Engineer: A phenylalanine in a loop of the target, a KaiB domain-containing protein from Agreia, sits in the middle of this nanobody's site.

The target sequence is: MTETSTPRSAELTLLVAGESSATRSARATLDTLIGDGLAEASHVRVIDILQQPDYALRYRVYFTPSLIVETSTATTTIVGDLHELDEVRSLLAAA

The starting nanobody is: QVQLQESGGGLVQPGGSLRLSCAASGFTFSDSPMSWVRQAPGEGREWVSSIDPDGDQRFYAKSVKGRFTIARDNVKNTLYLLMDSLKSDDTAVYYCAKHAFGDFYRYASWGQGTQVTVSS

Co-folded model of the target and the binder:
């Protein structure tokens, strides 16, 4: 018998509407998470709803930028520039 | 013409509670995401809480999570902020805000604000 607790990378989707300082900050936070090993680059995507508006409806997002964090236990939306890095880290640690 | 009118502020002791209201007119309230923003003396405006048009998703700043509740009544065109366990750091003018085009950091309209003072 082998019980395996496989670490699971969260799926991170950042919804943006064009370029802004808030979007740049949010992207920098995602880069930091990848560099720290808390997120995998292959599980992080950035979607510009000006180009792909159906994603705003799909995720029911009314604010940009917004980060959708999908873990094995929950789906959580964080709005804003993600300046509060600890909030994102806490969600990823609970995965 | 968009109009937002906040009320319900006042003087309370630490640990106290208040309910803020914001009467909205001049736009389709039920289609609009809304926020509460506050400004302490000598400081910039600080985001407090936001709510989706139908009330399905609600968002809170770390400093107020677990103590404040945002709510809306789309029949009465009214936004609420229920504040519990108030601290001196919550002293500020509180504004009800409508966003520009769903941009989290761009507010199109806000009211005159309502003063909340938490004093020992």
């Amino acid at each position: 018998m082998t019980e395996t607790s496989t670490p699971r990378s969260a799926e991170l989707t950042l919804l943006v509407a064009g370029e802004s300082s808030a979007t740049r900050s949010a992207r920098a936070t995602l880069d930091t998470l990848i560099g720290d090993g808390l997120a995998e680059a292959s599980h992080v995507r950035v979607i510009d709803i000006l180009q792909q508006p159906d994603y705003a409806l799909r995720y029911r997002v009314y604010f940009t930028p917004s980060l959708i964090v999908e873990t094995s236990t929950a789906t959580t939306t964080i709005v804003g520039d993600l300046h509060e890095l600890d909030e994102v880290r806490s969600l990823l640690a609970a995965a | 013409q968009v109009q937002l009118q906040e009320s319900g502020g006042g003087l309370v002791q630490p640990g106290g509670s208040l309910r803020l209201s914001c009467a909205a007119s001049g736009f389709t309230f039920s289609d609009s995401p809304m926020s509460w923003v506050r400004q302490a003396p000598g400081e910039g405006r600080e985001w407090v809480s936001s709510i989706d048009p139908d009330g399905d998703q609600r968002f809170y700043a770390k400093s107020v999570k677990g103590r404040f509740t945002i709510a809306r009544d789309n029949v009465k065109n009214t936004l609420y902020l229920l504040m519990d366990s108030l601290k001196s750091d919550d002293t500020a003018v509180y504004y009800c805000a409508k966003h520009a085009f769903g941009d989290f950091y761009r507010y199109a309209s806000w009211g005159q604000g309502t003063q909340v003072t938490v004093s020992s």

What surrounds that residue?

Analyst: Numbering each chain sequentially, without an antibody scheme, it is target Phe63. The binder meets it with Pro33 in CDR1, Ser50 and Phe59 in CDR2, and His99 and Phe104 in CDR3. All structures and outcomes here are computed predictions, not laboratory measurements. Each round is compared with the baseline, the best design so far.

Engineer: Is predicted binding impaired by His99Trp?

Analyst: Yes, severely. Binder His99 rests against target Phe63, and with tryptophan the nanobody cannot be placed reliably. The larger ring may not fit there. His99 stays.

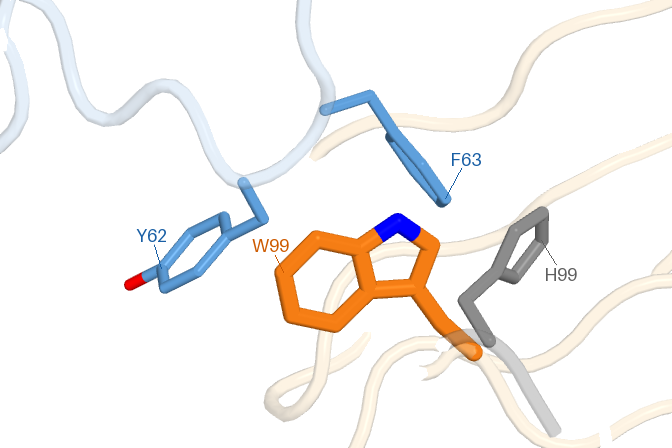
His99Trp overlaid on the earlier pose near target Tyr62 and Phe63, with the old side chain gray, the new one orange and target residues blue. These views use one predicted model apiece and draw its polar contacts as dashes; some don't hold up in repeat predictions, and the text doesn't count them.

Engineer: What happens to binding when the binder carries Phe59Ile?

Analyst: It is predicted to deteriorate. Binder Phe59 spans target Phe63 and the strand residues Thr77 and Val79. The isoleucine variant's position is uncertain, but a shorter, branched side chain plausibly cannot cover that surface.

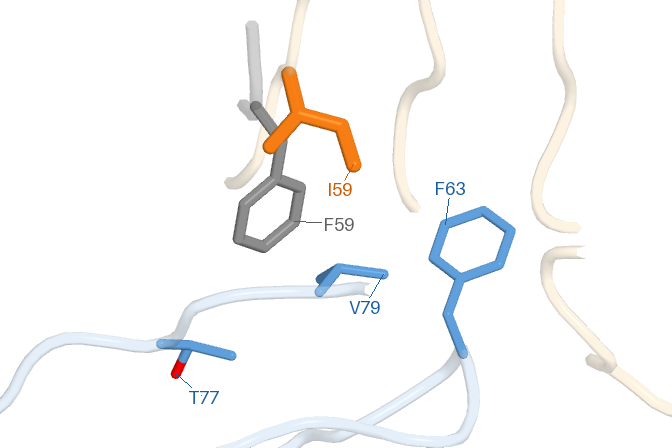
Phe59Ile beside target Phe63, Thr77 and Val79.

Engineer: If the Phe104Tyr variant were made, would it lose grip on the target?

Analyst: Yes, its modelled grip loosens greatly. Binder Phe104 lies against target Phe63, Val79 and Gly80, with a backbone hydrogen bond to Thr64. Tyrosine yields no dependable arrangement, perhaps because its hydroxyl is poorly accommodated in this nonpolar patch.

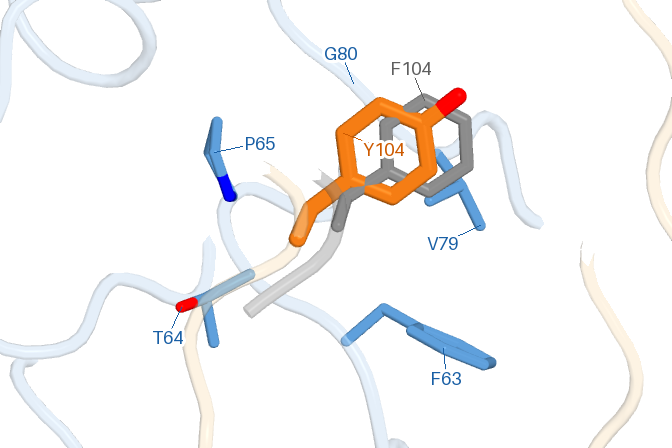
Phe104Tyr among target Phe63, Thr64, Pro65, Val79 and Gly80.

Engineer: Is Ser35Leu expected to increase affinity?

Analyst: No, a large decrease is expected. Binder Ser35, in CDR1, only grazes target Phe63. Leucine leaves the complex poorly defined, possibly by crowding neighbouring binder residues.

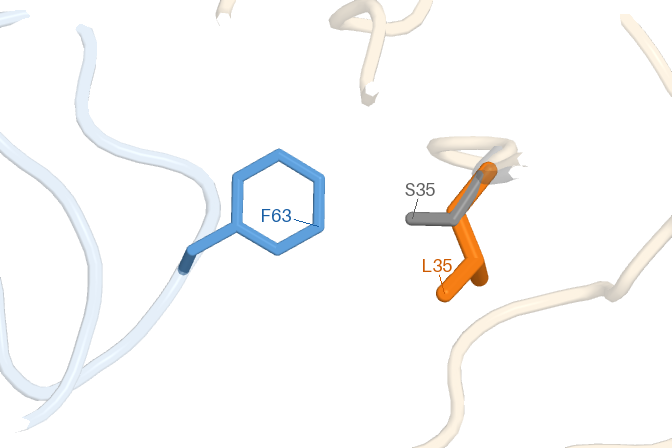
Ser35Leu overlaid on the earlier pose near target Phe63.

Engineer: Is predicted binding impaired by Phe59Leu?

Analyst: Yes. Leucine keeps target Val79 but loses Phe63 and Thr77, and binder Gln57 loses its hydrogen bonds to target Thr77 and the Arg60 backbone. Binder Lys62 gains a salt bridge to target Glu84, and binder Tyr105 reaches target Pro65, apparently without compensating. The starting design remains the baseline.

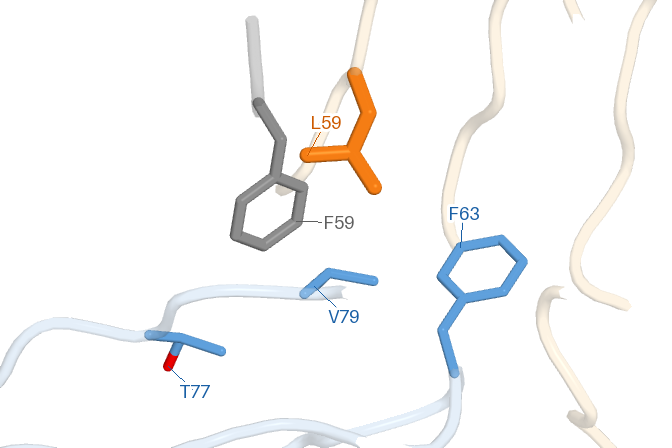
Phe59Leu beside target Phe63, Thr77 and Val79.

Engineer: What happens to binding with Gly102Phe?

Analyst: It is predicted to improve. This CDR3 glycine offers only a backbone hydrogen bond to target Thr64. Phenylalanine keeps it, adds further hydrogen bonding from its backbone to Thr64, and lays its ring against target Ile49, Ala56, Val61 and Tyr62. Covering that hydrophobic surface probably explains the gain. This becomes the baseline.

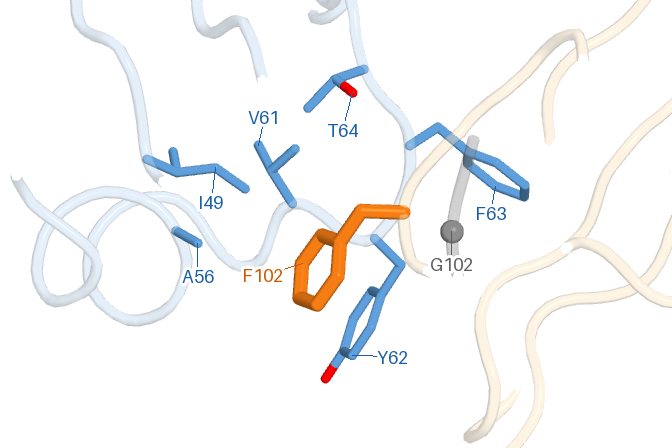
Gly102Phe among target Ile49, Ala56, Val61, Tyr62, Phe63 and Thr64.

Engineer: Would the binder lose grip with Phe101Gly next door?

Analyst: No, its predicted grip tightens. Binder Phe101 has no consistent target contact, and glycine merely brushes target Tyr62, so contacts explain little. Glycine may let CDR3 settle more comfortably. The substitution joins the baseline.

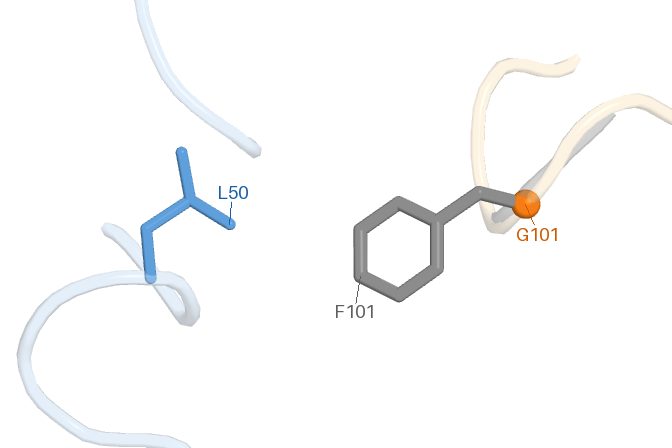
Phe101Gly with target Leu50.

Engineer: Is Gly101Ile expected to increase affinity?

Analyst: No, a decrease is expected. The light touch on target Tyr62 disappears, and nothing replaces it. Both isoleucine and phenylalanine trail glycine, suggesting that this position needs flexibility or little bulk. Gly101 stays.

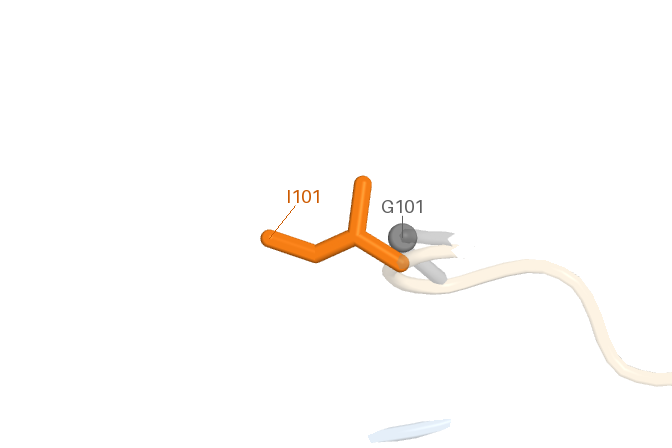
Gly101Ile, with no target residue near enough to draw.

Engineer: Is predicted binding impaired by Phe59Leu on this baseline?

Analyst: Yes, again. Leucine retains only target Val79, and binder Gln57 loses the same hydrogen bonds. The altered CDR3 does not seem to relieve the need for Phe59.

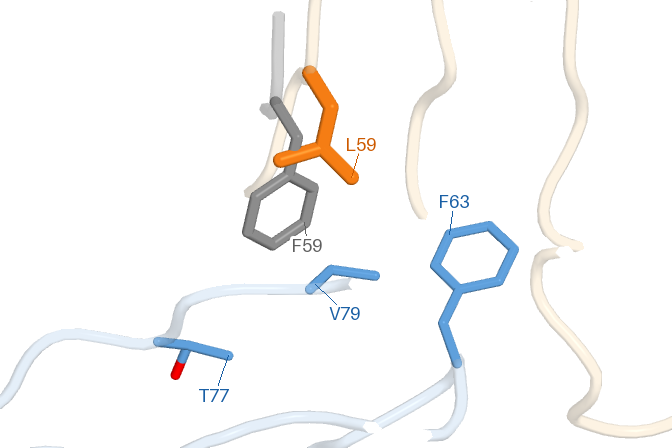
Phe59Leu with target Phe63, Thr77 and Val79.

Engineer: What happens to binding when the binder carries Phe104Ile?

Analyst: Modelled binding improves. Isoleucine gives up target Gly80 but keeps Phe63, Val79 and the backbone bond to Thr64. In the binder framework, Lys62 gains salt bridges to target Glu84 and Asp86, while hydrogen bonds from binder Gln57 to target Thr77 and from binder Tyr105 to the target Asp81 side chain disappear. A smaller hydrophobic residue may let the nanobody seat differently. This is the new baseline.

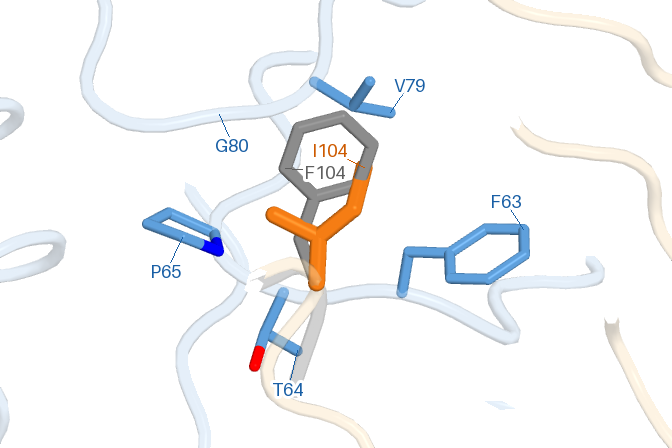
Phe104Ile among target Phe63, Thr64, Pro65, Val79 and Gly80.

Engineer: If the Asp52Met variant were made, would it lose grip?

Analyst: Yes, a much looser grip is predicted. Binder Asp52, in CDR2, lies against target Tyr62. Methionine also reaches target Phe63, but the salt bridge from binder Lys62 to target Asp86 goes. That hardly explains so large a drop; a short polar side chain may simply fit better.

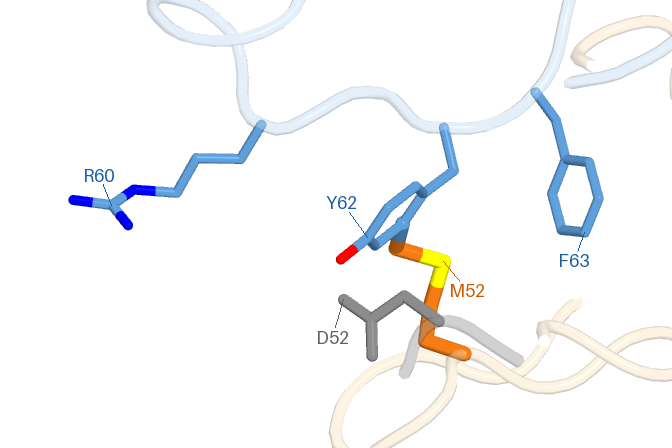
Asp52Met near target Arg60, Tyr62 and Phe63.

Engineer: Is Ser35Leu expected to increase affinity on the current baseline?

Analyst: No, a large decrease is expected here too. Leucine loses serine's slight contact with target Phe63. Binder Trp47 leaves target Val79, and binder Lys62 and Lys65 lose their respective salt bridges to target Asp86 and Glu87. Although binder Asp103 gains a hydrogen bond to target Ser20, the scattered losses suggest that bulk here shifts the framework.

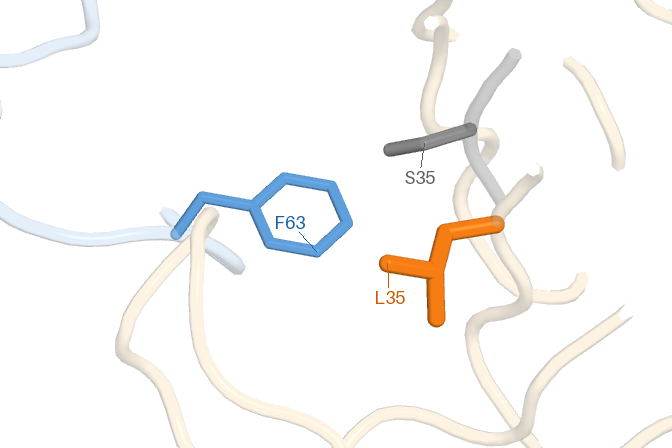
Ser35Leu near target Phe63.

Engineer: Is predicted binding impaired by Asp52Asn?

Analyst: No, it is roughly preserved. Asparagine meets target Tyr62 as aspartate does. Taken with methionine, this suggests that size and polarity matter more than charge. The baseline keeps Asp52.

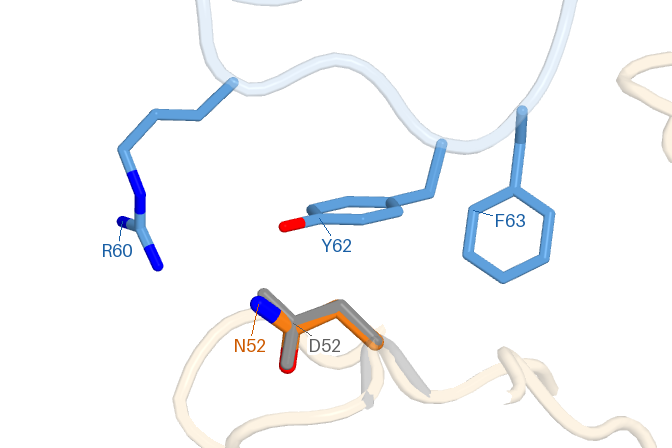
Asp52Asn near target Arg60, Tyr62 and Phe63.

Engineer: What happens to binding with Ser50Met?

Analyst: It is predicted to deteriorate sharply. Either side chain touches target Phe63, but with methionine, binder Phe59 loses that ring and binder Phe102 loses its packing against target Ala17 and Thr64. The longer chain probably displaces better contacts, and Ser50 stays.

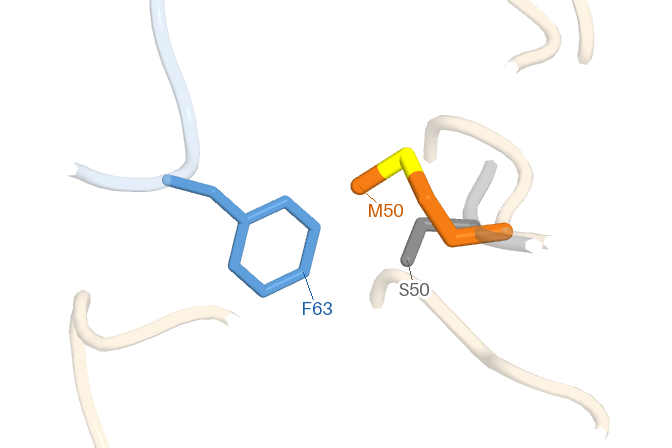
Ser50Met beside target Phe63.

Engineer: Would a Phe59Trp variant lose grip?

Analyst: Yes, its computed grip loosens. Tryptophan keeps target Phe63 and Val79 and trades packing against Thr77 for a hydrogen bond to its backbone. Binder Gln57 loses its bond to target Arg60. With isoleucine and leucine also worse, phenylalanine appears to match both the size and shape of this spot.

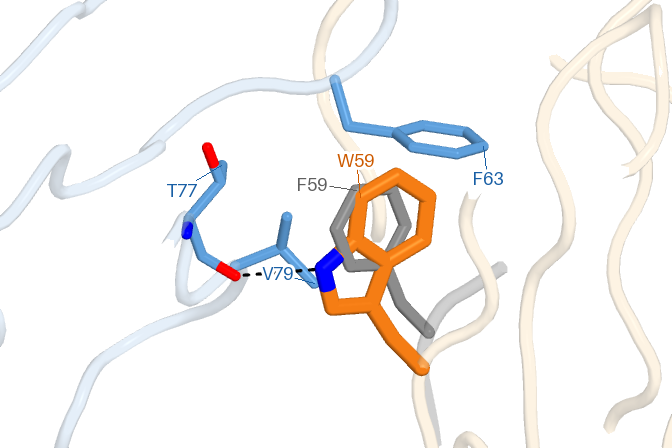
Phe59Trp beside target Phe63, Thr77 and Val79.

Engineer: Is Pro33Gly expected to increase affinity?

Analyst: No, a steep decrease is expected. Proline's ring presses against target Tyr62 and Phe63, whereas glycine offers only a backbone hydrogen bond to Tyr62. Binder Trp47, Phe59 and Lys62 lose target Val79, Thr77 and Asp86, respectively, although binder Phe102 gains target Leu50 and binder Asp103 bonds to target Ser20. Proline likely supplies both nonpolar surface and loop rigidity. The baseline is unchanged.

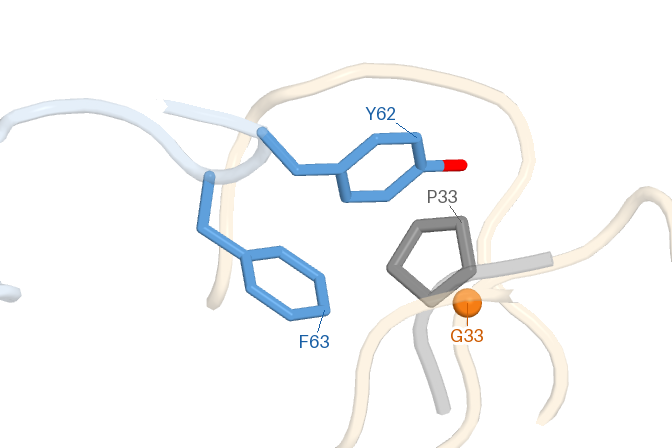
Pro33Gly beside target Tyr62 and Phe63.

Engineer: Which design ranks highest overall?

Analyst: The Phe101Gly/Gly102Phe/Phe104Ile variant, which has a confidently modelled interface and is predicted to bind far better than the start.

Its sequence is: QVQLQESGGGLVQPGGSLRLSCAASGFTFSDSPMSWVRQAPGEGREWVSSIDPDGDQRFYAKSVKGRFTIARDNVKNTLYLLMDSLKSDDTAVYYCAKHAGFDIYRYASWGQGTQVTVSS

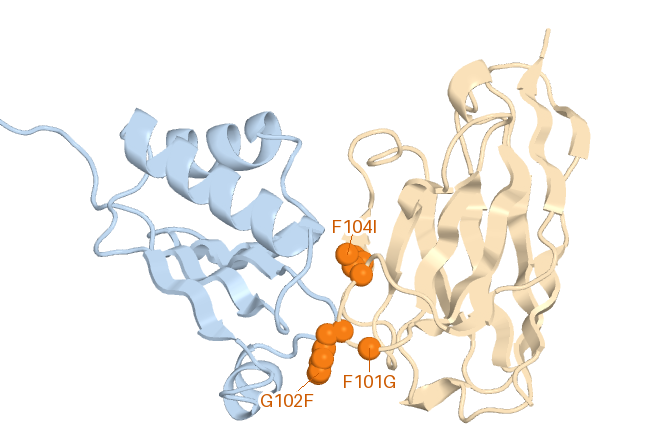
The whole final complex, with the target pale blue, the binder pale orange and side chains that differ from the start as orange spheres.

Engineer: So what does this target want from a binder?

Analyst: The predictions favor a close, uncrowded fit around target Tyr62, Phe63 and Val79. On the binder, that means proline at 33, histidine at 99, phenylalanine at 59 and a compact hydrophobic residue, isoleucine, at 104. They also favor glycine at 101 beside a phenylalanine at 102 that reaches target Ile49, with the CDR3 backbone bonded to target Thr64. Binder position 52 suits a short polar residue, charged or neutral. At the rim, binder Lys62 and Lys65 pair with target Glu84, Asp86 and Glu87, though no round isolates their contribution.

The predictions disfavor added bulk at binder positions 35, 50, 52, 99 and 101, tyrosine at 104, glycine at 33, and aliphatic or larger replacements for Phe59. A new contact is worth weighing against whatever it displaces elsewhere.